Student: The target is an SCP2 sterol-binding domain-containing protein from a Myxococcales bacterium.

Target sequence: MVDRIDNCQQYFDTIQDRFIADQAKGVEATYVYELSGNGGGTWTVSVKDQAVSVSEGSTDNASVTYTMKADDYVKLANGDLGGAKAVMTRKLKVSGSIPLARKMNNFLPPLKG

Starting minibinder: SEESEAEELIELFRRIFSNYVSPEEVERIFQKAKDMPDEDEIIEFLYKELEKLFDDDELFALFD

Predicted complex (target, then binder):
Amino acid sequence: MVDRIDNCQQYFDTIQDRFIADQAKGVEATYVYELSGNGGGTWTVSVKDQAVSVSEGSTDNASVTYTMKADDYVKLANGDLGGAKAVMTRKLKVSGSIPLARKMNNFLPPLKG
Amino acid sequence: SEESEAEELIELFRRIFSNYVSPEEVERIFQKAKDMPDEDEIIEFLYKELEKLFDDDELFALFD
Repeated sequence: MVDRIDNCQQYFDTIQDRFIADQAKGVEATYVYELSGNGGGTWTVSVKDQAVSVSEGSTDNASVTYTMKADDYVKLANGDLGGAKAVMTRKLKVSGSIPLARKMNNFLPPLKG
Repeated sequence: SEESEAEELIELFRRIFSNYVSPEEVERIFQKAKDMPDEDEIIEFLYKELEKLFDDDELFALFD
């Protein structure tokens, strides 16, 4: 089991192991991550039928787009930076469906490791 | 725009404080913020003041 991540690529490489299918009932959403700086990139995470898939790059039909510096995202994913703090101090920008953005924490919660 | 986003966030801080501390305390906090040189420092200061009242989970609930 993955307890913590060291970089963004690892977050997305381990997504299948961390995804909580039971918490994704009825969810059909596409999440784009625009992570800037060293170790960053663009990833698309698709959730449908209680399953998850990941691809590199963006998509035109994103339900939610998360924009953040890569180093800050690692802290957010590990639970070292709180979600409210990230938004309120302008480290994380969330575009699109806020309800779907909030549901991400149900099926892919912070590692807190 | 970045200025508009910062202004909206600062106003959100004011609205939250106004619901939980006295008008005198709101004025004290924002008088201190006025002396700061840029919006990033103002926002960090306001967040530190807000953190005295709420933990992250409580703040997260206020986004609703």

Tutor: All structures and binding outcomes here are computed predictions, with no measurements behind them.

Student: The first step puts glutamate in place of the binder's Asp56, in helix 4. Does that make it a weaker binder?

Tutor: The starting design has no reliable placement on the target, so Asp56 has no known partners. The mutation is predicted to weaken binding. It keeps the charge and adds a carbon, but the placement stays uncertain, so contacts can't explain the decline. We keep the starting design.

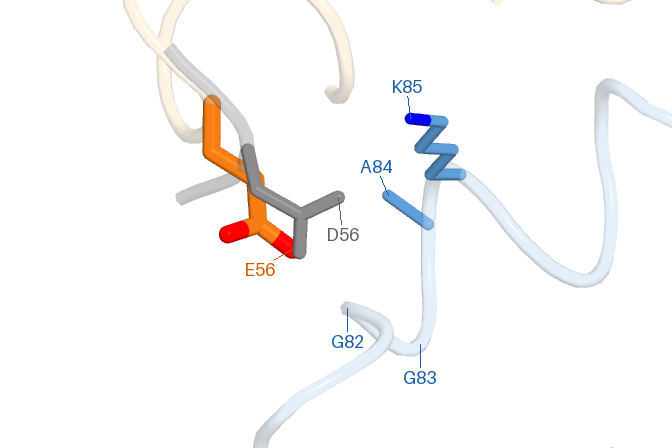
Glutamate in place of Asp56 near target Gly82, Gly83, Ala84 and Lys85, with the old side chain gray, the new one orange and target residues blue. Here and below, any dashes link polar atoms that lie close in one sampled model; a bond that most other predictions lack is treated as absent in the text.

Student: If we introduce histidine in place of Phe13, in helix 1, should we expect an improvement?

Tutor: Phe13 has no dependable contacts either, and we should expect a decline. The complex remains unsettled. Histidine is smaller and more polar, so it may bury less well.

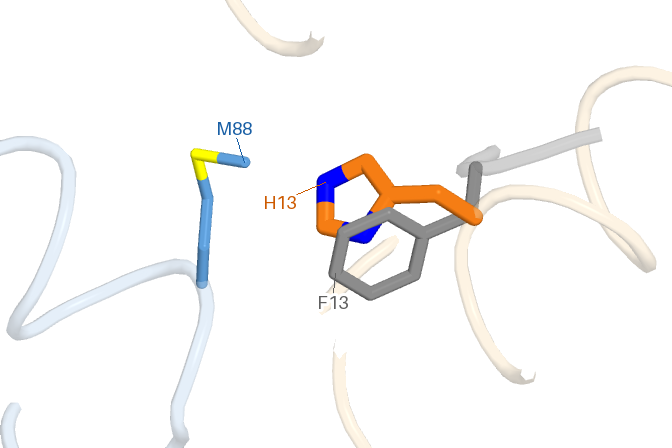
Histidine in place of Phe13, with target Met88.

Student: Does glutamate in place of Asp40, in helix 3, make the binder stick better?

Tutor: What Asp40 touches is unknown. Predicted binding gets worse, and the longer acid brings no trustworthy contacts that would tell us why.

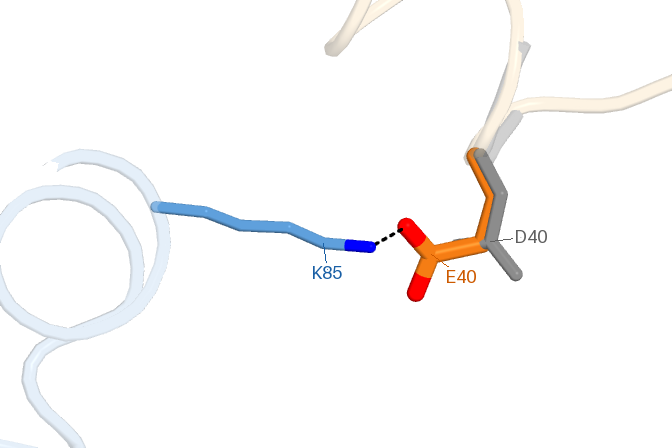
Glutamate in place of Asp40, overlaid, with target Lys85.

Student: Does lysine in place of Leu9, in helix 1, render the binder less effective?

Tutor: Leu9 has no established partner. The variant is predicted to be less effective and still lacks a clear position. A charge may be unwelcome where a greasy side chain was.

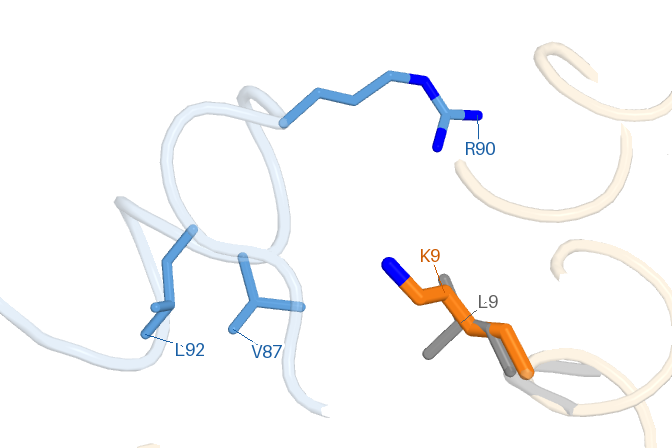
Lysine in place of Leu9, overlaid, with target Val87, Arg90 and Leu92.

Student: Would leucine in place of Phe60, in helix 4, compromise the binder's hold?

Tutor: Phe60's contacts are uncertain too. The predicted hold does loosen. Leucine is hydrophobic but offers less surface than the ring, which might matter, though no credible complex emerges to show it.

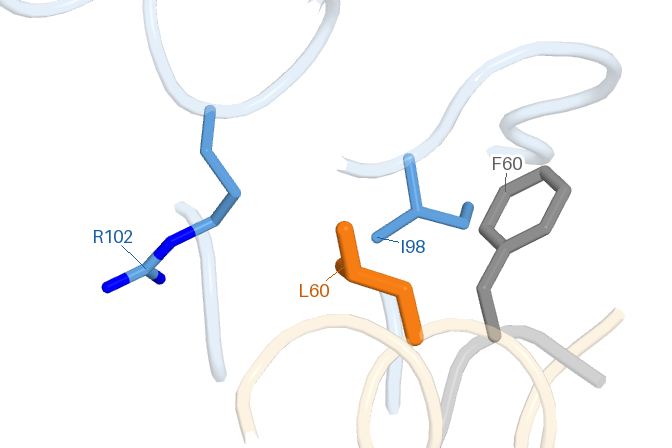
Leucine in place of Phe60, overlaid, with target Ile98 and Arg102.

Student: Would asparagine in place of its neighbor Leu59 leave binding any different?

Tutor: We can't assign Leu59 a partner. The variant is expected to bind more weakly, again without a settled position. Asparagine is polar and a poorer helix former, either of which could hurt.

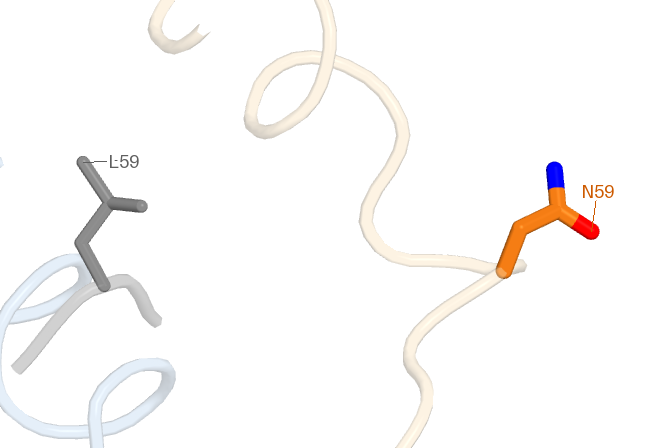
Asparagine in place of Leu59, overlaid, with no target residue close enough to draw.

Student: What about glutamate in place of Leu59? Is that a weaker binder?

Tutor: From the same unplaced leucine, yes, it is predicted to be weaker, and the docking stays doubtful. Glutamate suits helices, so losing hydrophobic character is the likelier explanation for both substitutions.

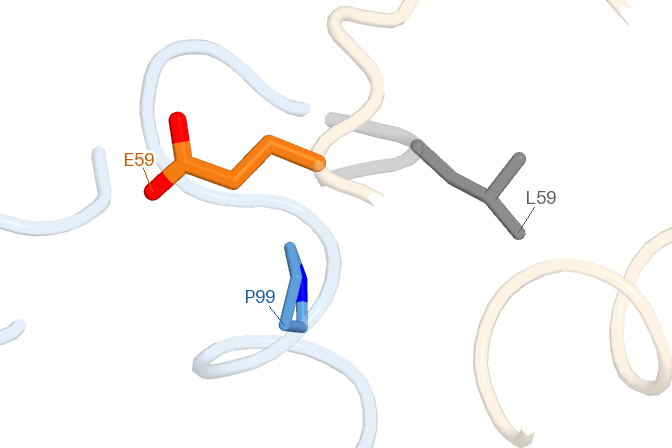
Glutamate in place of Leu59, overlaid, with target Pro99.

Student: Should we expect lysine in place of Glu39, in helix 3, to improve things?

Tutor: Glu39 has no firm contacts to go on. Expect a decline. The charge is reversed, but with the binder still unplaced, no particular interaction can be blamed.

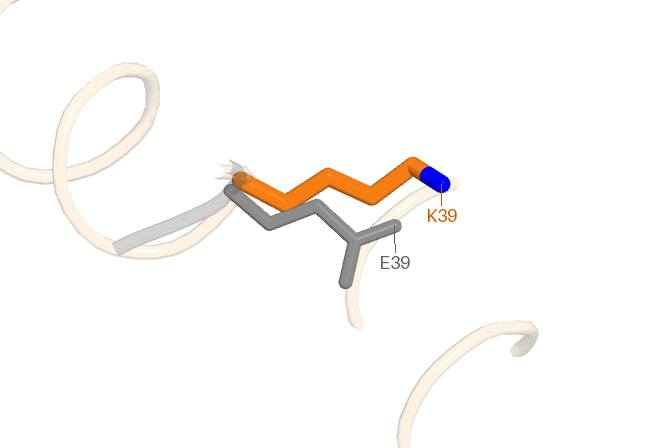
Lysine in place of Glu39, overlaid, with no target residue close enough to draw.

Student: Does glutamine in place of Glu44, on the same helix, help it stick?

Tutor: Glu44's partners are likewise undefined, and computed binding worsens. Glutamine keeps the shape and drops the charge, so the charge may be useful, but there are no dependable contacts to confirm that.

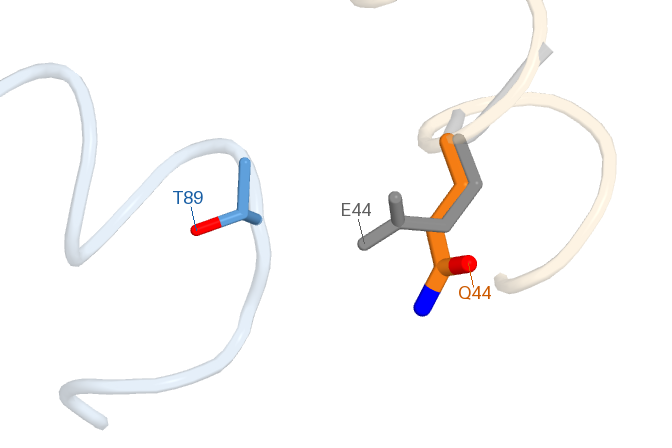
Glutamine in place of Glu44, overlaid, with target Thr89.

Student: Is the binder less effective with asparagine in place of Phe60?

Tutor: Phe60 still has no assignable contacts, and yes, the prediction is less effective binding, with no clear docking. Both leucine and asparagine fall short, suggesting that this position prefers a large ring. The starting sequence remains the best design so far.

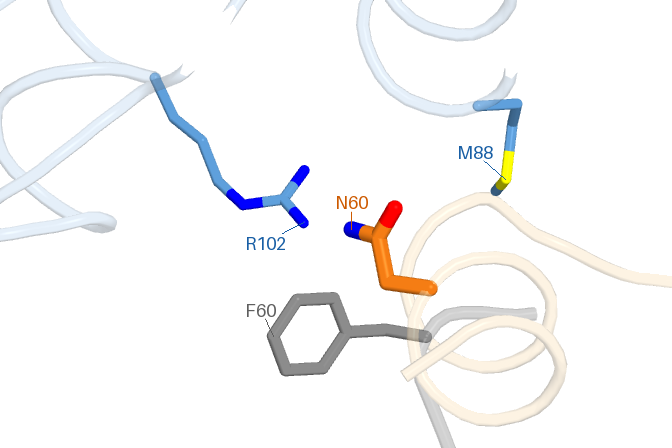
Asparagine in place of Phe60, overlaid, with target Met88 and Arg102.

Student: Would isoleucine in place of Phe63, in the binder's tail, compromise the hold?

Tutor: Phe63 has no reliable contacts. The predicted hold tightens greatly, and the binder now takes a well-defined position. Ile63 rests against Ala84, Val87 and Met88, a hydrophobic patch on a target helix. A compact, branched side chain probably fits where the ring is awkward. We carry this mutation forward.

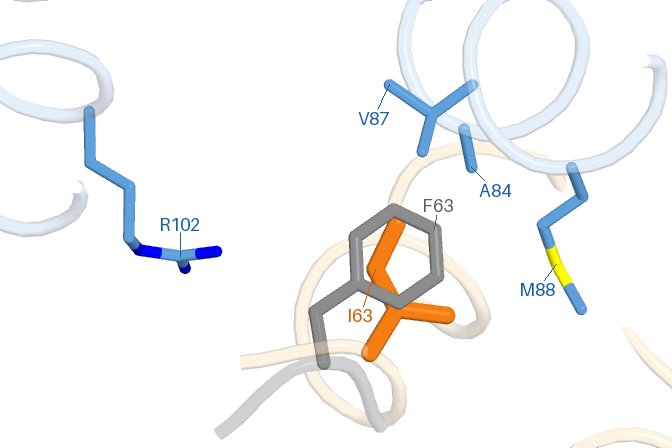
Isoleucine in place of Phe63, with target Ala84, Val87, Met88 and Arg102.

Student: On that new background, would glutamate in place of Asp56 change binding?

Tutor: Here Asp56 lies against target Gly82 and Ala84 and hydrogen-bonds to the backbone of Gly83, Ala84 and Lys85. With glutamate, predicted binding is weaker, and the defined placement is lost. Those target residues begin a helix, where free backbone NH groups welcome a carboxylate. Aspartate appears to cap that helix, while glutamate probably overreaches.

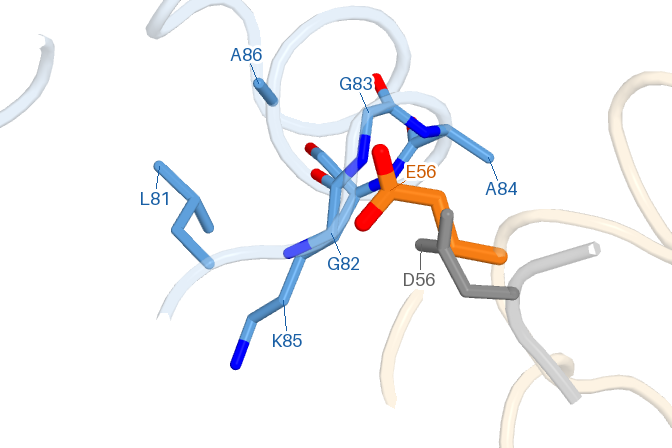
Glutamate in place of Asp56, overlaid on the earlier complex, with target residues Leu81 through Ala86.

Student: Does phenylalanine in place of Tyr47, in helix 3, make a weaker binder?

Tutor: Tyr47 leans on target Lys85, Met88 and Thr89. Yes, the variant is predicted to be weaker, and its position becomes uncertain. Only the hydroxyl is removed, so that group seems to matter, although it has no identified hydrogen bond to the target that would explain why.

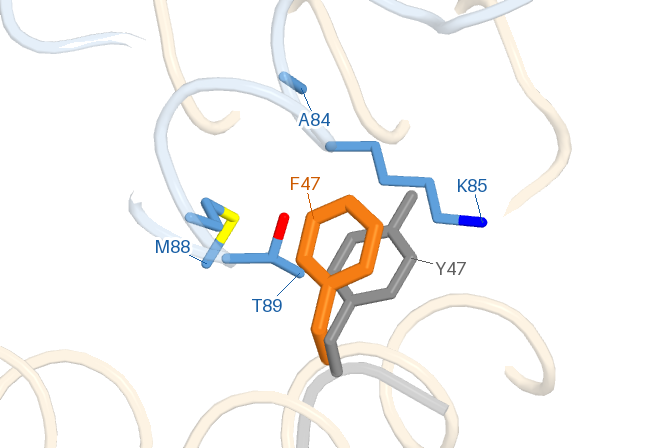
Phenylalanine in place of Tyr47, overlaid on the earlier complex, with target Ala84, Lys85, Met88 and Thr89.

Student: If we introduce leucine in place of Phe13, should binding improve?

Tutor: In the best design so far, Phe13 presses against target Met88. Expect a large decline, with no dependable docking left. Methionine pairs well with aromatic rings, and leucine may leave a gap. Together with the histidine result, this suggests a need for a ring that is also hydrophobic.

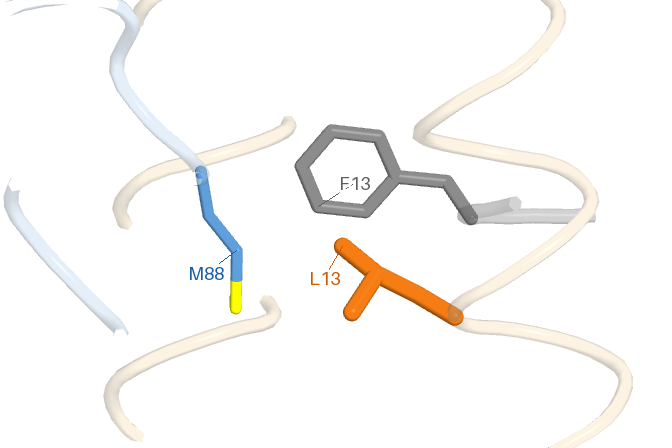
Leucine in place of Phe13, with target Met88.

Student: Does asparagine in place of Asp56 make the binder stick better?

Tutor: Asp56 is making those backbone hydrogen bonds to target Gly83, Ala84 and Lys85. Predicted binding becomes far worse, and the binder loses its clear position. Asparagine has the same length, but it is neutral and trades an accepting oxygen for a donor. Glutamate keeps the charge and also does worse, so the site seems to need both charge and short reach.

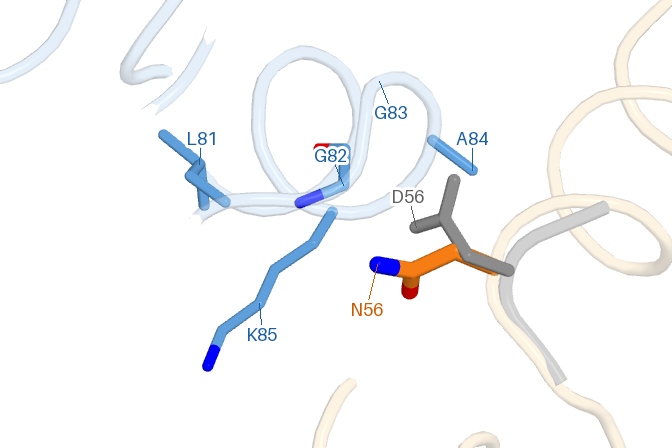
Asparagine in place of Asp56, overlaid on the earlier complex, with target residues Leu81 through Lys85.

Student: Does tryptophan in place of Phe60 render the binder less effective?

Tutor: Phe60 now touches target Ala84 and Arg102, and its backbone hydrogen-bonds to Arg102. The variant is predicted to be more effective. Trp60 keeps both neighbors and also reaches Gly83 and Val87, while the backbone bond to Arg102 now comes from the binder's Ile63 instead. The broader ring probably covers more of the surface beside the small glycine and alanine, consistent with smaller residues faring worse earlier. Trp60 joins Ile63 in the best design so far.

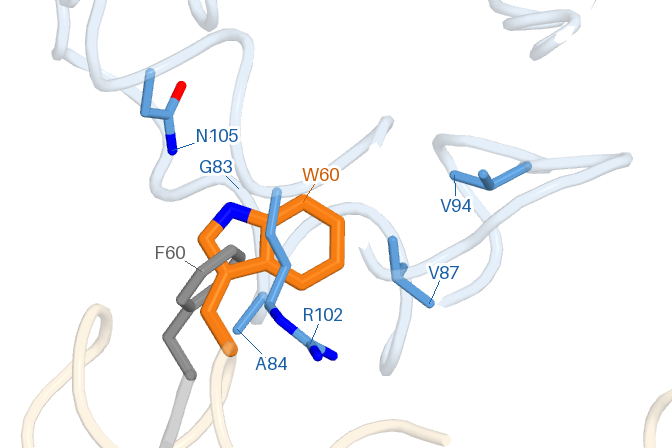
Tryptophan in place of Phe60, with target Gly83, Ala84, Val87, Val94, Arg102 and Asn105.

Student: Would leucine in place of Ile43, in helix 3, compromise the hold?

Tutor: Ile43 sits against target Arg90. The predicted hold tightens, so we keep this mutation. Leu43 meets both Thr89 and Arg90. Elsewhere on the binder, Leu12 gains contact with Met88, Glu44 reaches Thr89, and Glu39 forms a salt bridge with Arg90. In exchange, Glu5 loses its salt bridge to Lys93, Tyr47 leaves Thr89, and Leu59 leaves Met88. Leucine branches farther from the backbone and may let the helix settle better, but the gain can't be assigned to a single contact.

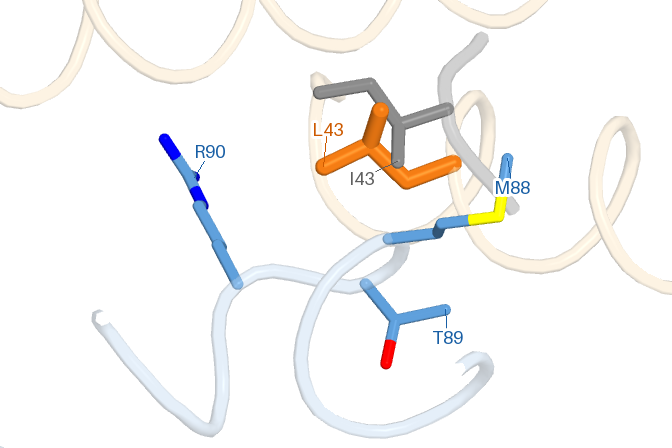
Leucine in place of Ile43, with target Met88, Thr89 and Arg90.

Student: Which design comes out best overall?

Tutor: The one carrying Leu43, Trp60 and Ile63. It has a confidently modelled interface and is predicted to bind far better than the start.

Final sequence: SEESEAEELIELFRRIFSNYVSPEEVERIFQKAKDMPDEDEILEFLYKELEKLFDDDELWALID

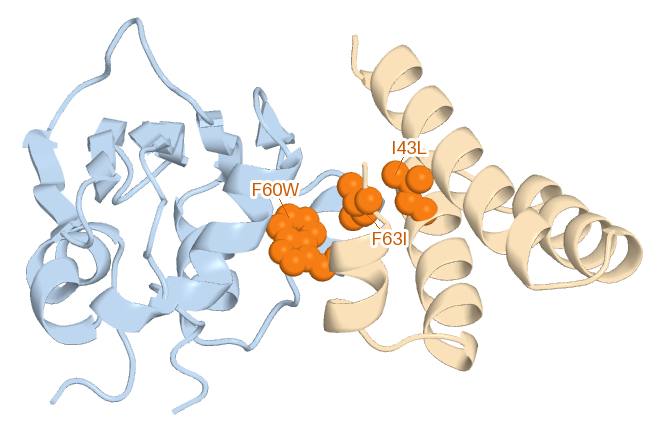
The final complex, with the target pale blue, the binder pale orange and the side chains that differ from the start as orange spheres.

Student: So what does this target want from a binder?

Tutor: The predictions favor a hydrophobic cradle around target Met88, formed by binder Leu9, Leu12, Phe13, Tyr47, Leu50 and Ile63. They prefer phenylalanine at 13, tyrosine at 47 and a compact, branched side chain at 63. Beside that, they favor a broad aromatic at 60 covering target Gly83, Ala84 and Val87, and leucine at 43 against Thr89 and Arg90.

The main polar anchor appears to be binder Asp56, a short acid meeting the backbone at the start of the target helix. Around the rim, binder acids pair with target bases: Glu39 and Asp40 with Arg90, Glu44 with Lys91, and Asp64 with Arg102.

The predictions argue against lengthening or neutralizing Asp56, shrinking Phe13, removing Tyr47's hydroxyl or having phenylalanine at 63. They also discourage smaller residues at 60, polar ones at 9, 13 or 59, lengthening Asp40, and giving up the acids at 39 and 44, though those warnings are less certain because they come from designs with no reliable placement.